Designing an antibody against a Blastopirellula acetyltransferase

The target is a GCN5-related N-acetyltransferase from Blastopirellula: MSIRQVAALSEAQLVELTTLFQDLWWTPGRQLDGVRIAVENSSLVIGLVDDAAGDRLIGFCRVLTDYVYRAMLHDVVVDPAYRGQQLGRRLMDAVIEHPRLQNVDTITLACSADMIPFYRQFDFDQQESEIFTLRRKKIA

The starting antibody Fv, with heavy and light chains each numbered sequentially: VH: EVQLQESGTELVKPGASVKISCKASGYNFLNGDIHWVKQRPEQGLEWIGYIYPGKGDTKYNEKFKVKATLTADQSSSTAYMQLNSLTSEDSAVYFCKRELPLDNLDLYWGQGTTLTVSS VL: DIELTQSPSSLSASLGGKVTITCKASQDIDKNIGWYQHKPGKGPRLLIHYANYLQPGIPSRFRGSGSGRDYSFSISNLEGGDIATYYCLQDLDDQTFGGGTKLEIK

In silico complex, binder last:
């Protein structure tokens, strides 16, 4: 099995990513057109592909950044059929060591509380601060 | 807080079947696999298999493929293991544990279900 | 099937001492190994993940190391609360536990 990192997704891989999102509790219902727009407007894309499976997309994440002050890590996903191969770690290492992110002050992500132990392995932790994150949701 | 609550102690007769439960709380049940482990004092710990609750995908240790059946109920956030054709060799403590979806990180285990197979 | 040979099967040590437990895999497992503490009446507790990553809330006197097929786990400055059975677990291909090491403190 040969796993290769890519910086852009083919149209077939965008379809595969859309399928992966259907299996996640926080992204079901994402459509291909929306996924394409989100990926195209991301500053950095990191994909993992399986060469032996026709370059099937098996891992993914994307980063929004100004390359100076802030980066936001989004949509960290690994194909469940490829568990046990440390692909989540490989994605995180690719982000942390990414040449274009080395001068960014802060990399931020959002996750459920139960996932904090995973990200803490990469020096992500909850911020103890009087600064609060506020949300404005689209009105239904 | 992530918790896995197993069913209580079970006393059953040889030849019967039993269904052990593992109720998950504190996280989205679809986010990670549930694994099952058998513990006997002289044989230590043995991996039985896992279930992915979202699609119901399973994988079994070949030793347990006939003995055990793994299922999950998304609406109750509960995983189940049925053990069939019970013998004294099935008397053990059975644990469920949760594996995170991005890493094989097994922080959360149930408290164990003691199964005694006796006439 | 990947086998783990855990040694020793039992240990007796003094308070404040140090113990070392080893786990040898039948093939290269590329650090896909965890170390667990198990006390009666409770589920096993993960101490170390991926050979050497100490888990949150676990004291630094617990340490793991190794690569390839050969892994070790140590406890320094032993305390009475360390009386337990310790297991290694490989999860590269399916899952396999070591035979366990029962720690007693005299």
């Amino acid at each position: 099995m040969s796993i290769r990192q890519v910086a852009a997704l083919s149209e077939a891989q965008l379809v595969e990513l859309t399928t992966l999102f259907q299996d996640l509790w926080w992204t079901p219902g994402r459509q291909l057109d929306g996924v394409r727009i989100a990926v195209e407007n991301s500053s950095l894309v990191i994909g993992l592909v399986d060469d032996a499976a026709g370059d099937r997309l098996i891992g993914f994440c994307r980063v929004l950044t100004d390359y100076v002050y802030r980066a936001m890590l989004h949509d960290v996903v690994v194909d469940p059929a490829y568990r046990g191969q440390q692909l989540g770690r490989r994605l995180m290492d690719a982000v942390i060591e990414h040449p274009r992110l080395q001068n960014v002050d802060t990399i931020t992500l959002a996750c459920s509380a139960d996932m904090i132990p995973f990200y803490r392995q990469f020096d992500f932790d909850q911020q103890e601060s009087e600064i609060f994150t506020l949300r404005r949701k689209k009105i239904a | 807080e992530v918790q896995l609550q197993e069913s209580g102690t079970e006393l059953v007769k040889p030849g019967a079947s039993v269904k052990i439960s593992c109720k998950a709380s504190g996280y989205n049940f679809l986010n990670g696999d549930i694994h099952w482990v058998k513990q006997r004092p002289e044989q230590g710990l043995e991996w039985i298999g896992y279930i992915y609750p979202g699609k119901g995908d399973t994988k079994y240790n070949e030793k347990f493929k006939v003995k055990a059946t793994l299922t999950a109920d998304q609406s109750s956030s509960t995983a189940y293991m049925q053990l069939n054709s019970l013998t004294s060799e099935d008397s053990a403590v059975y644990f469920c544990k949760r594996e995170l979806p991005l890493d094989n990180l097994d922080l959360y285990w149930g408290q164990g279900t003691t199964l005694t197979v006796s006439s | 099937d990947i086998e783990l040979t855990q040694s020793p099967s039992s240990l007796s040590a003094s308070l404040g001492g140090k113990v070392t437990i080893t786990c040898k895999a039948s093939q290269d497992i590329d650090k896909n190994i965890g170390w667990y503490q198990h006390k009666p009446g409770k589920g096993p507790r993960l101490l170390i993940h991926y050979a050497n990553y100490l888990q949150p809330g676990i004291p630094s006197r617990f340490r793991g190391s190794g690569s390839g097929r050969d892994y070790s786990f140590s406890i320094s400055n032993l305390e009475g609360g360390d009386i337990a059975t310790y297991y290694c677990l490989q999860d590269l291909d399916d899952q396999t536990f070591g035979g366990g090491t029962k720690l007693e403190i005299k």

Every structure and binding effect described here is computed rather than measured.

Q: Heavy Asp33 forms a salt bridge with target Arg83, which heavy Glu99 grazes. Heavy Asp103 contacts target Phe118 and Gln121, and light Tyr50 meets target Gln86 and Arg89. How does a variant fare that changes heavy aspartate 33 to glutamate, glutamate 99 to tyrosine and aspartate 103 to histidine, plus light tyrosine 50 to glutamine?

A: It is predicted to fare far worse than the start, which remains the template. The antibody cannot be placed reliably, so no contacts explain why.

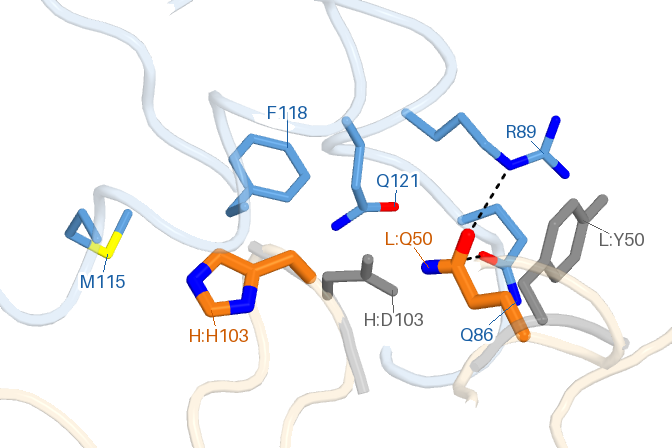
Heavy aspartate 103 to histidine and light tyrosine 50 to glutamine (old gray, new orange), near target Arg89 and Phe118 (blue). Dashes in these pictures mark polar contacts in a single prediction; the discussion ignores those that don't recur across predictions.

Q: Heavy Asn28 rests on target Trp25, heavy Tyr52 on target Pro80, and light Leu92 brushes target Gly84. What should we expect from heavy asparagine 28 to histidine, leucine 30 to glycine (no steady contact) and tyrosine 52 to phenylalanine, plus light leucine 92 to tyrosine?

A: Stronger predicted binding, making this the template. The substituted positions keep their partners, while heavy Lys55 settles against target Asp23. No single cause stands out.

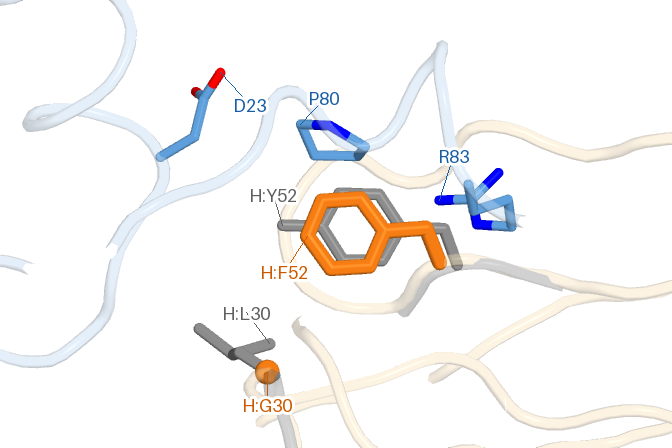
Heavy tyrosine 52 to phenylalanine and leucine 30 to glycine, with target Asp23, Pro80 and Arg83.

Q: Heavy His28 lies against target Trp25, and light Tyr53 skims target Arg89 and Gln121. Does binding drop with heavy histidine 28 to asparagine and light tyrosine 53 to arginine?

A: Yes, predicted binding drops. Heavy Asn28 keeps the tryptophan contact, but light Arg53 sits against target Arg89, where the positive charges probably repel.

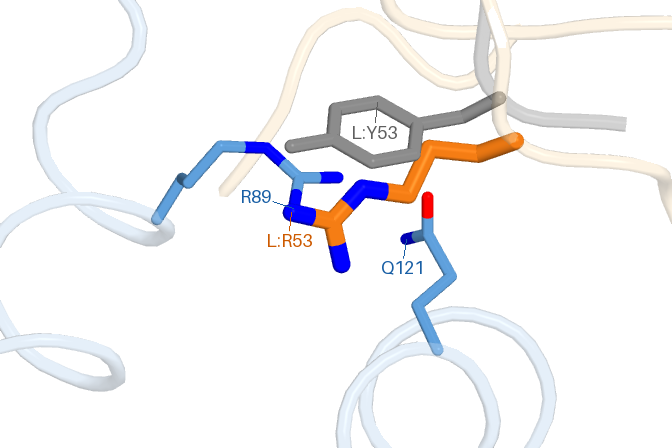
Light tyrosine 53 to arginine, with target Arg89 and Gln121.

Q: Heavy Tyr27 leans on target Asp114, and heavy Glu99 grazes target Arg83. How does changing heavy tyrosine 27 to glutamine and glutamate 99 to arginine fare?

A: Worse, in the prediction. Heavy Gln27 keeps its partner, but heavy Arg99 brings a possibly repulsive charge near target Arg83, which loses its hydrogen bond to heavy Tyr50.

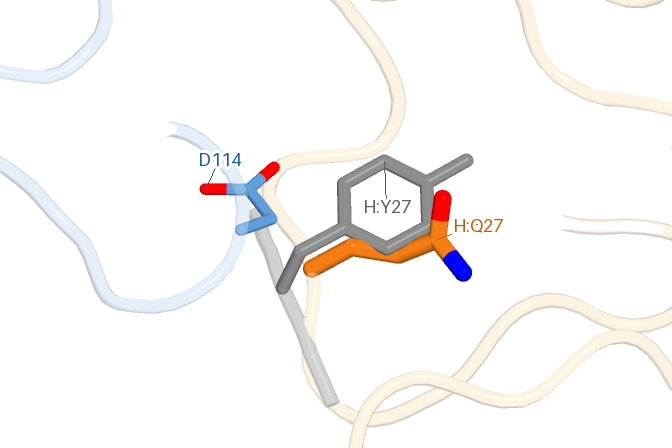
Heavy tyrosine 27 to glutamine, with target Asp114.

Q: What should we expect from heavy glycine 54 to lysine and aspartate 106 to serine, plus light aspartate 91 to threonine and aspartate 93 to glutamate? Only light Asp91 reaches the target, faintly, at Gly84.

A: Binding is predicted to strengthen, and this becomes the template. Heavy Lys54 now meets target Asp23. A positive charge beside that acid may help, although heavy Leu102 loses a backbone hydrogen bond to target Gly88.

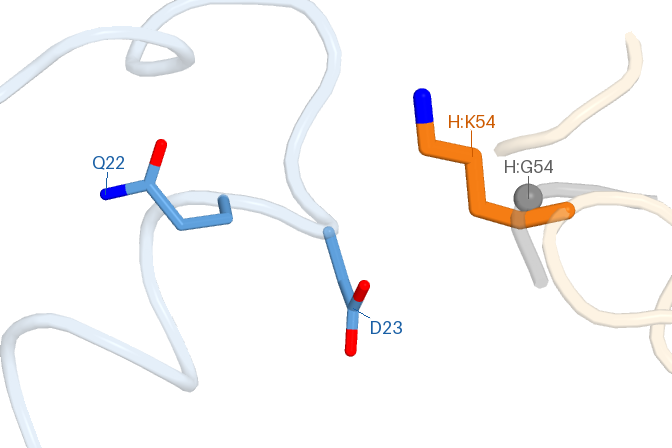
Heavy glycine 54 to lysine, with target Gln22 and Asp23.

Q: Does binding drop with light asparagine 52 to aspartate and glutamine 55 to leucine, where neither old residue steadily touches the target?

A: No, computed binding climbs, and both substitutions join the template. Neither new residue makes a lasting contact, so the gain is unexplained.

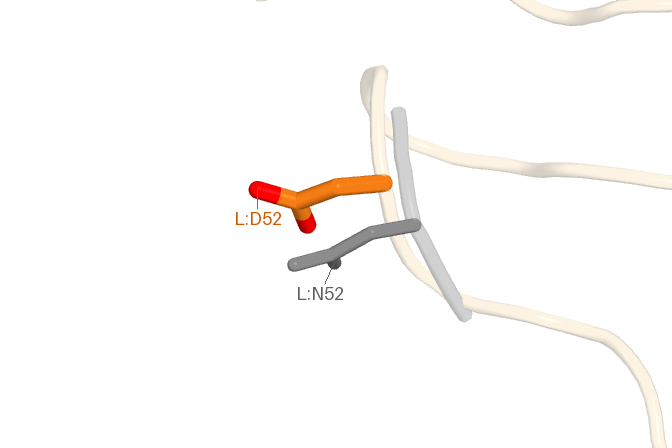
Light asparagine 52 to aspartate, with no target residue close enough to draw.

Q: Heavy Asp33 pairs with target Arg83, and heavy Leu105 covers target Pro117. How does changing heavy aspartate 33 to glutamate and leucine 105 to lysine fare?

A: Far worse, as modelled. Heavy Glu33 keeps the salt bridge, but heavy Tyr50 lets go of that arginine, perhaps displaced by the longer acid. Heavy Lys105 trades nonpolar packing for a hydrogen bond to target Gln121, plausibly a poor exchange.

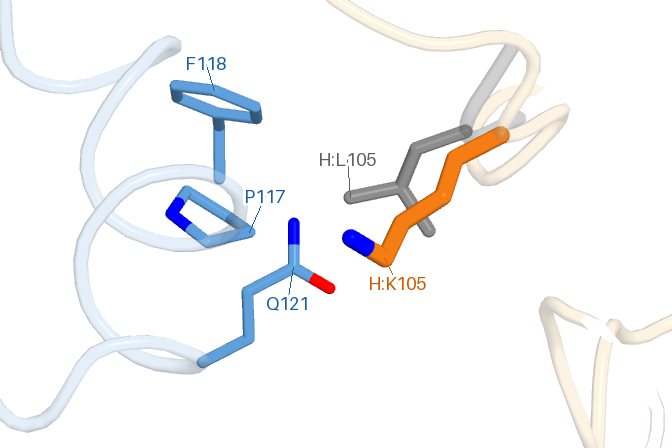
Heavy leucine 105 to lysine, with target Pro117 and Gln121.

Q: Heavy Tyr27 and, marginally, Gly26 touch target Asp114, while heavy Leu100 nestles against target Met115 and Phe118. What should heavy glycine 26 to lysine, tyrosine 27 to serine and leucine 100 to phenylalanine do?

A: They are expected to weaken binding greatly. Heavy Lys26 and Ser27 find no steady partner, and heavy Phe100 meets target Met115 and Pro117 but misses Phe118. The rigid ring may fit poorly.

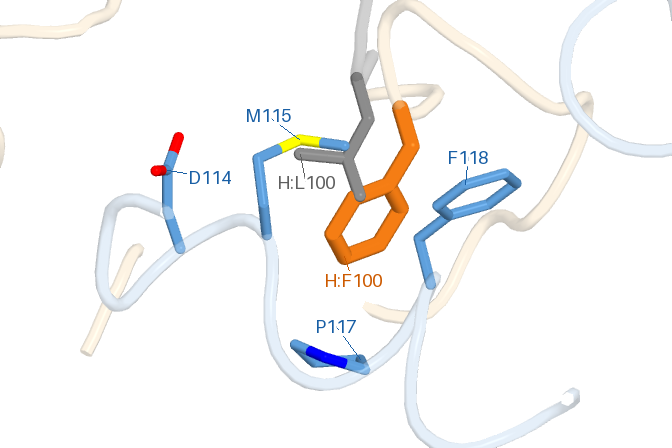
Heavy leucine 100 to phenylalanine, with target Met115, Pro117 and Phe118.

Q: Heavy His28 touches target Trp25, heavy Lys54 touches target Asp23, and light Tyr92 skims target Gly84. Does binding drop with heavy histidine 28 to asparagine and lysine 54 to tyrosine, plus light tyrosine 92 to leucine and aspartate 94 to glycine (no steady contact)?

A: No, predicted binding holds about steady, and the template stays. Heavy Tyr54 spreads across target Asp23, Leu24 and Trp25, and heavy Asn31 gains hydrogen bonds, perhaps offsetting the loss of lysine's charge.

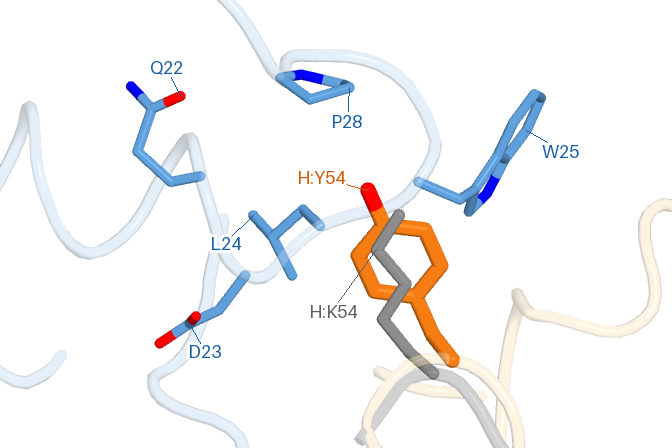
Heavy lysine 54 to tyrosine, with target Asp23, Leu24 and Trp25.

Q: Heavy His28 and Asn31 contact target Trp25, heavy Leu100 meets target Met115 and Phe118, and light Tyr50 meets target Gln86 and Arg89. How does a variant fare with heavy histidine 28 to leucine, asparagine 31 to leucine and leucine 100 to tyrosine, plus light tyrosine 50 to tryptophan?

A: The prediction is far worse. Heavy Tyr100 hydrogen-bonds to the backbone of target Asp114 but leaves Phe118, again suggesting an awkward ring. The other substituted positions keep their partners, while heavy Tyr50 loses target Arg83.

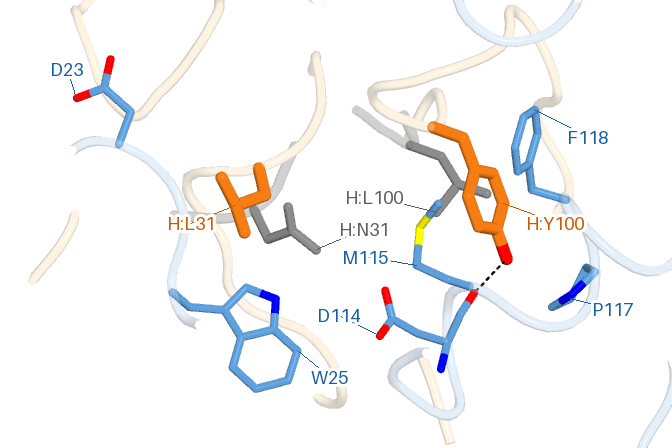
Heavy leucine 100 to tyrosine and asparagine 31 to leucine, with target Trp25, Asp114 and Met115.

Q: Heavy Leu100 sits on target Met115 and Phe118, light Asn32 on target Gln86, and light Tyr92 brushes target Gly84. What should we expect from heavy leucine 100 to methionine, plus light asparagine 32 to serine and tyrosine 92 to glycine?

A: Stronger computed binding, so this becomes the template. Flexible heavy Met100 keeps both partners, and light Ser32 hydrogen-bonds to target Gln86. Heavy Asp103 gains a salt bridge with target Arg89, and light Glu93 reaches target Arg83. These polar additions may explain the gain.

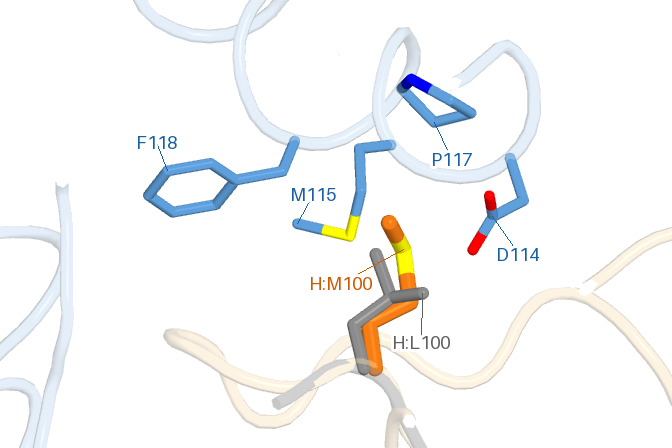
Heavy leucine 100 to methionine, with target Met115 and Phe118.

Q: Heavy His28 rests on target Trp25, and heavy Tyr108 just reaches target Pro117. Does binding drop with heavy histidine 28 to asparagine and tyrosine 108 to leucine?

A: Yes, modelled binding drops. Heavy Asn28 stays in contact, but heavy Leu108 does not. Heavy Val2 loses target Asp114 and heavy Met100 loses target Phe118, so the tyrosine may brace its neighbours.

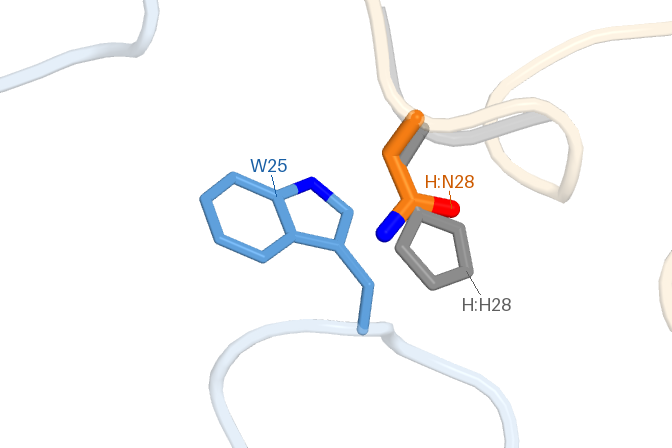
Heavy histidine 28 to asparagine, with target Trp25.

Q: Heavy Tyr50 holds target Arg83, heavy Met100 and Leu105 cover target Met115, Phe118 and Pro117, and light His49 grazes target Arg89 and Gln121. How does a variant fare with heavy tyrosine 50 to glutamate, methionine 100 to histidine and leucine 105 to serine, plus light histidine 49 to serine?

A: It is predicted to fare far worse. Heavy Glu50 forms a salt bridge with target Arg83, but heavy His100 loses target Phe118 and heavy Ser105 loses target Pro117. Polar side chains probably suit this hydrophobic patch poorly.

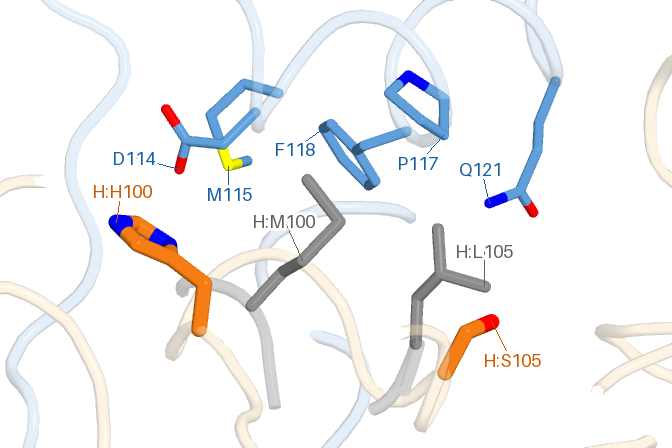
Heavy methionine 100 to histidine and leucine 105 to serine, with target Met115, Pro117 and Phe118.

Q: Heavy Asp103 engages target Arg89, Phe118 and Gln121, and light Tyr50 lies on target Gln86 and Arg89. What should heavy aspartate 103 to tyrosine and light tyrosine 50 to phenylalanine do?

A: They are expected to weaken binding sharply. Heavy Tyr103 keeps only target Phe118, and light Phe50 only target Arg89. Losing the aspartate's salt bridge and hydrogen bond likely contributes.

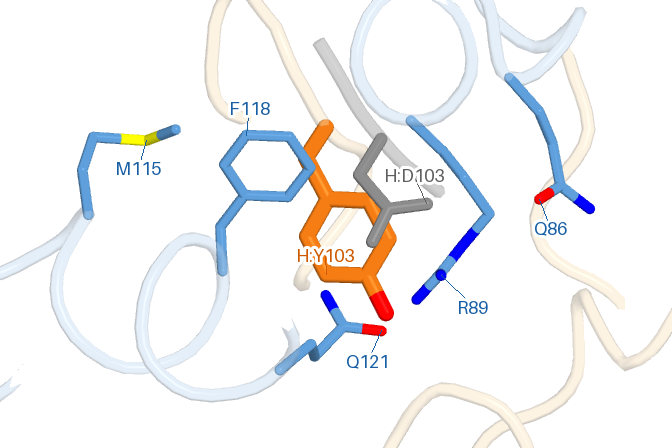
Heavy aspartate 103 to tyrosine, with target Arg89, Phe118 and Gln121.

The best design, predicted to bind far better than the start, is the template carrying heavy Met100, light Ser32 and light Gly92: VH: EVQLQESGTELVKPGASVKISCKASGYHFGNGDIHWVKQRPEQGLEWIGYIFPKKGDTKYNEKFKVKATLTADQSSSTAYMQLNSLTSEDSAVYFCKREMPLDNLSLYWGQGTTLTVSS VL: DIELTQSPSSLSASLGGKVTITCKASQDIDKSIGWYQHKPGKGPRLLIHYADYLLPGIPSRFRGSGSGRDYSFSISNLEGGDIATYYCLQTGEDQTFGGGTKLEIK

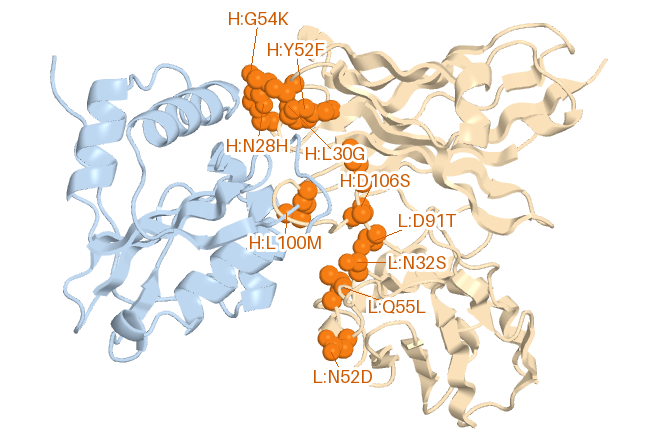
The final complex, with the target pale blue, the antibody pale orange and substituted side chains as orange spheres.

The predictions favor a largely hydrophobic third heavy-chain loop. Heavy Leu102 lies against target Val76, Val77, Val78, Met115 and Phe118, heavy Leu105 and Leu107 cover target Pro117, and methionine or leucine at heavy 100 reaches target Phe118.

Around that core, they favor complementary charges: heavy Asp33, assisted by heavy Tyr50, at target Arg83; heavy Asp103 at target Arg89; heavy Arg98 at target Asp114; and heavy Lys54 and Lys55 at target Asp23, though tyrosine at heavy 54 appears tolerable. Light Ser32 and Tyr50 engage target Gln86, while the rings of heavy His28 and Phe52 meet target Trp25 and Pro80.

They disfavor rings at heavy 100, polar residues at heavy 105, a longer acid at heavy 33, replacing heavy Asp103 or light Tyr50, and positive charges beside target Arg83 or Arg89. Because the substitutions always come in groups, each preference remains an inference.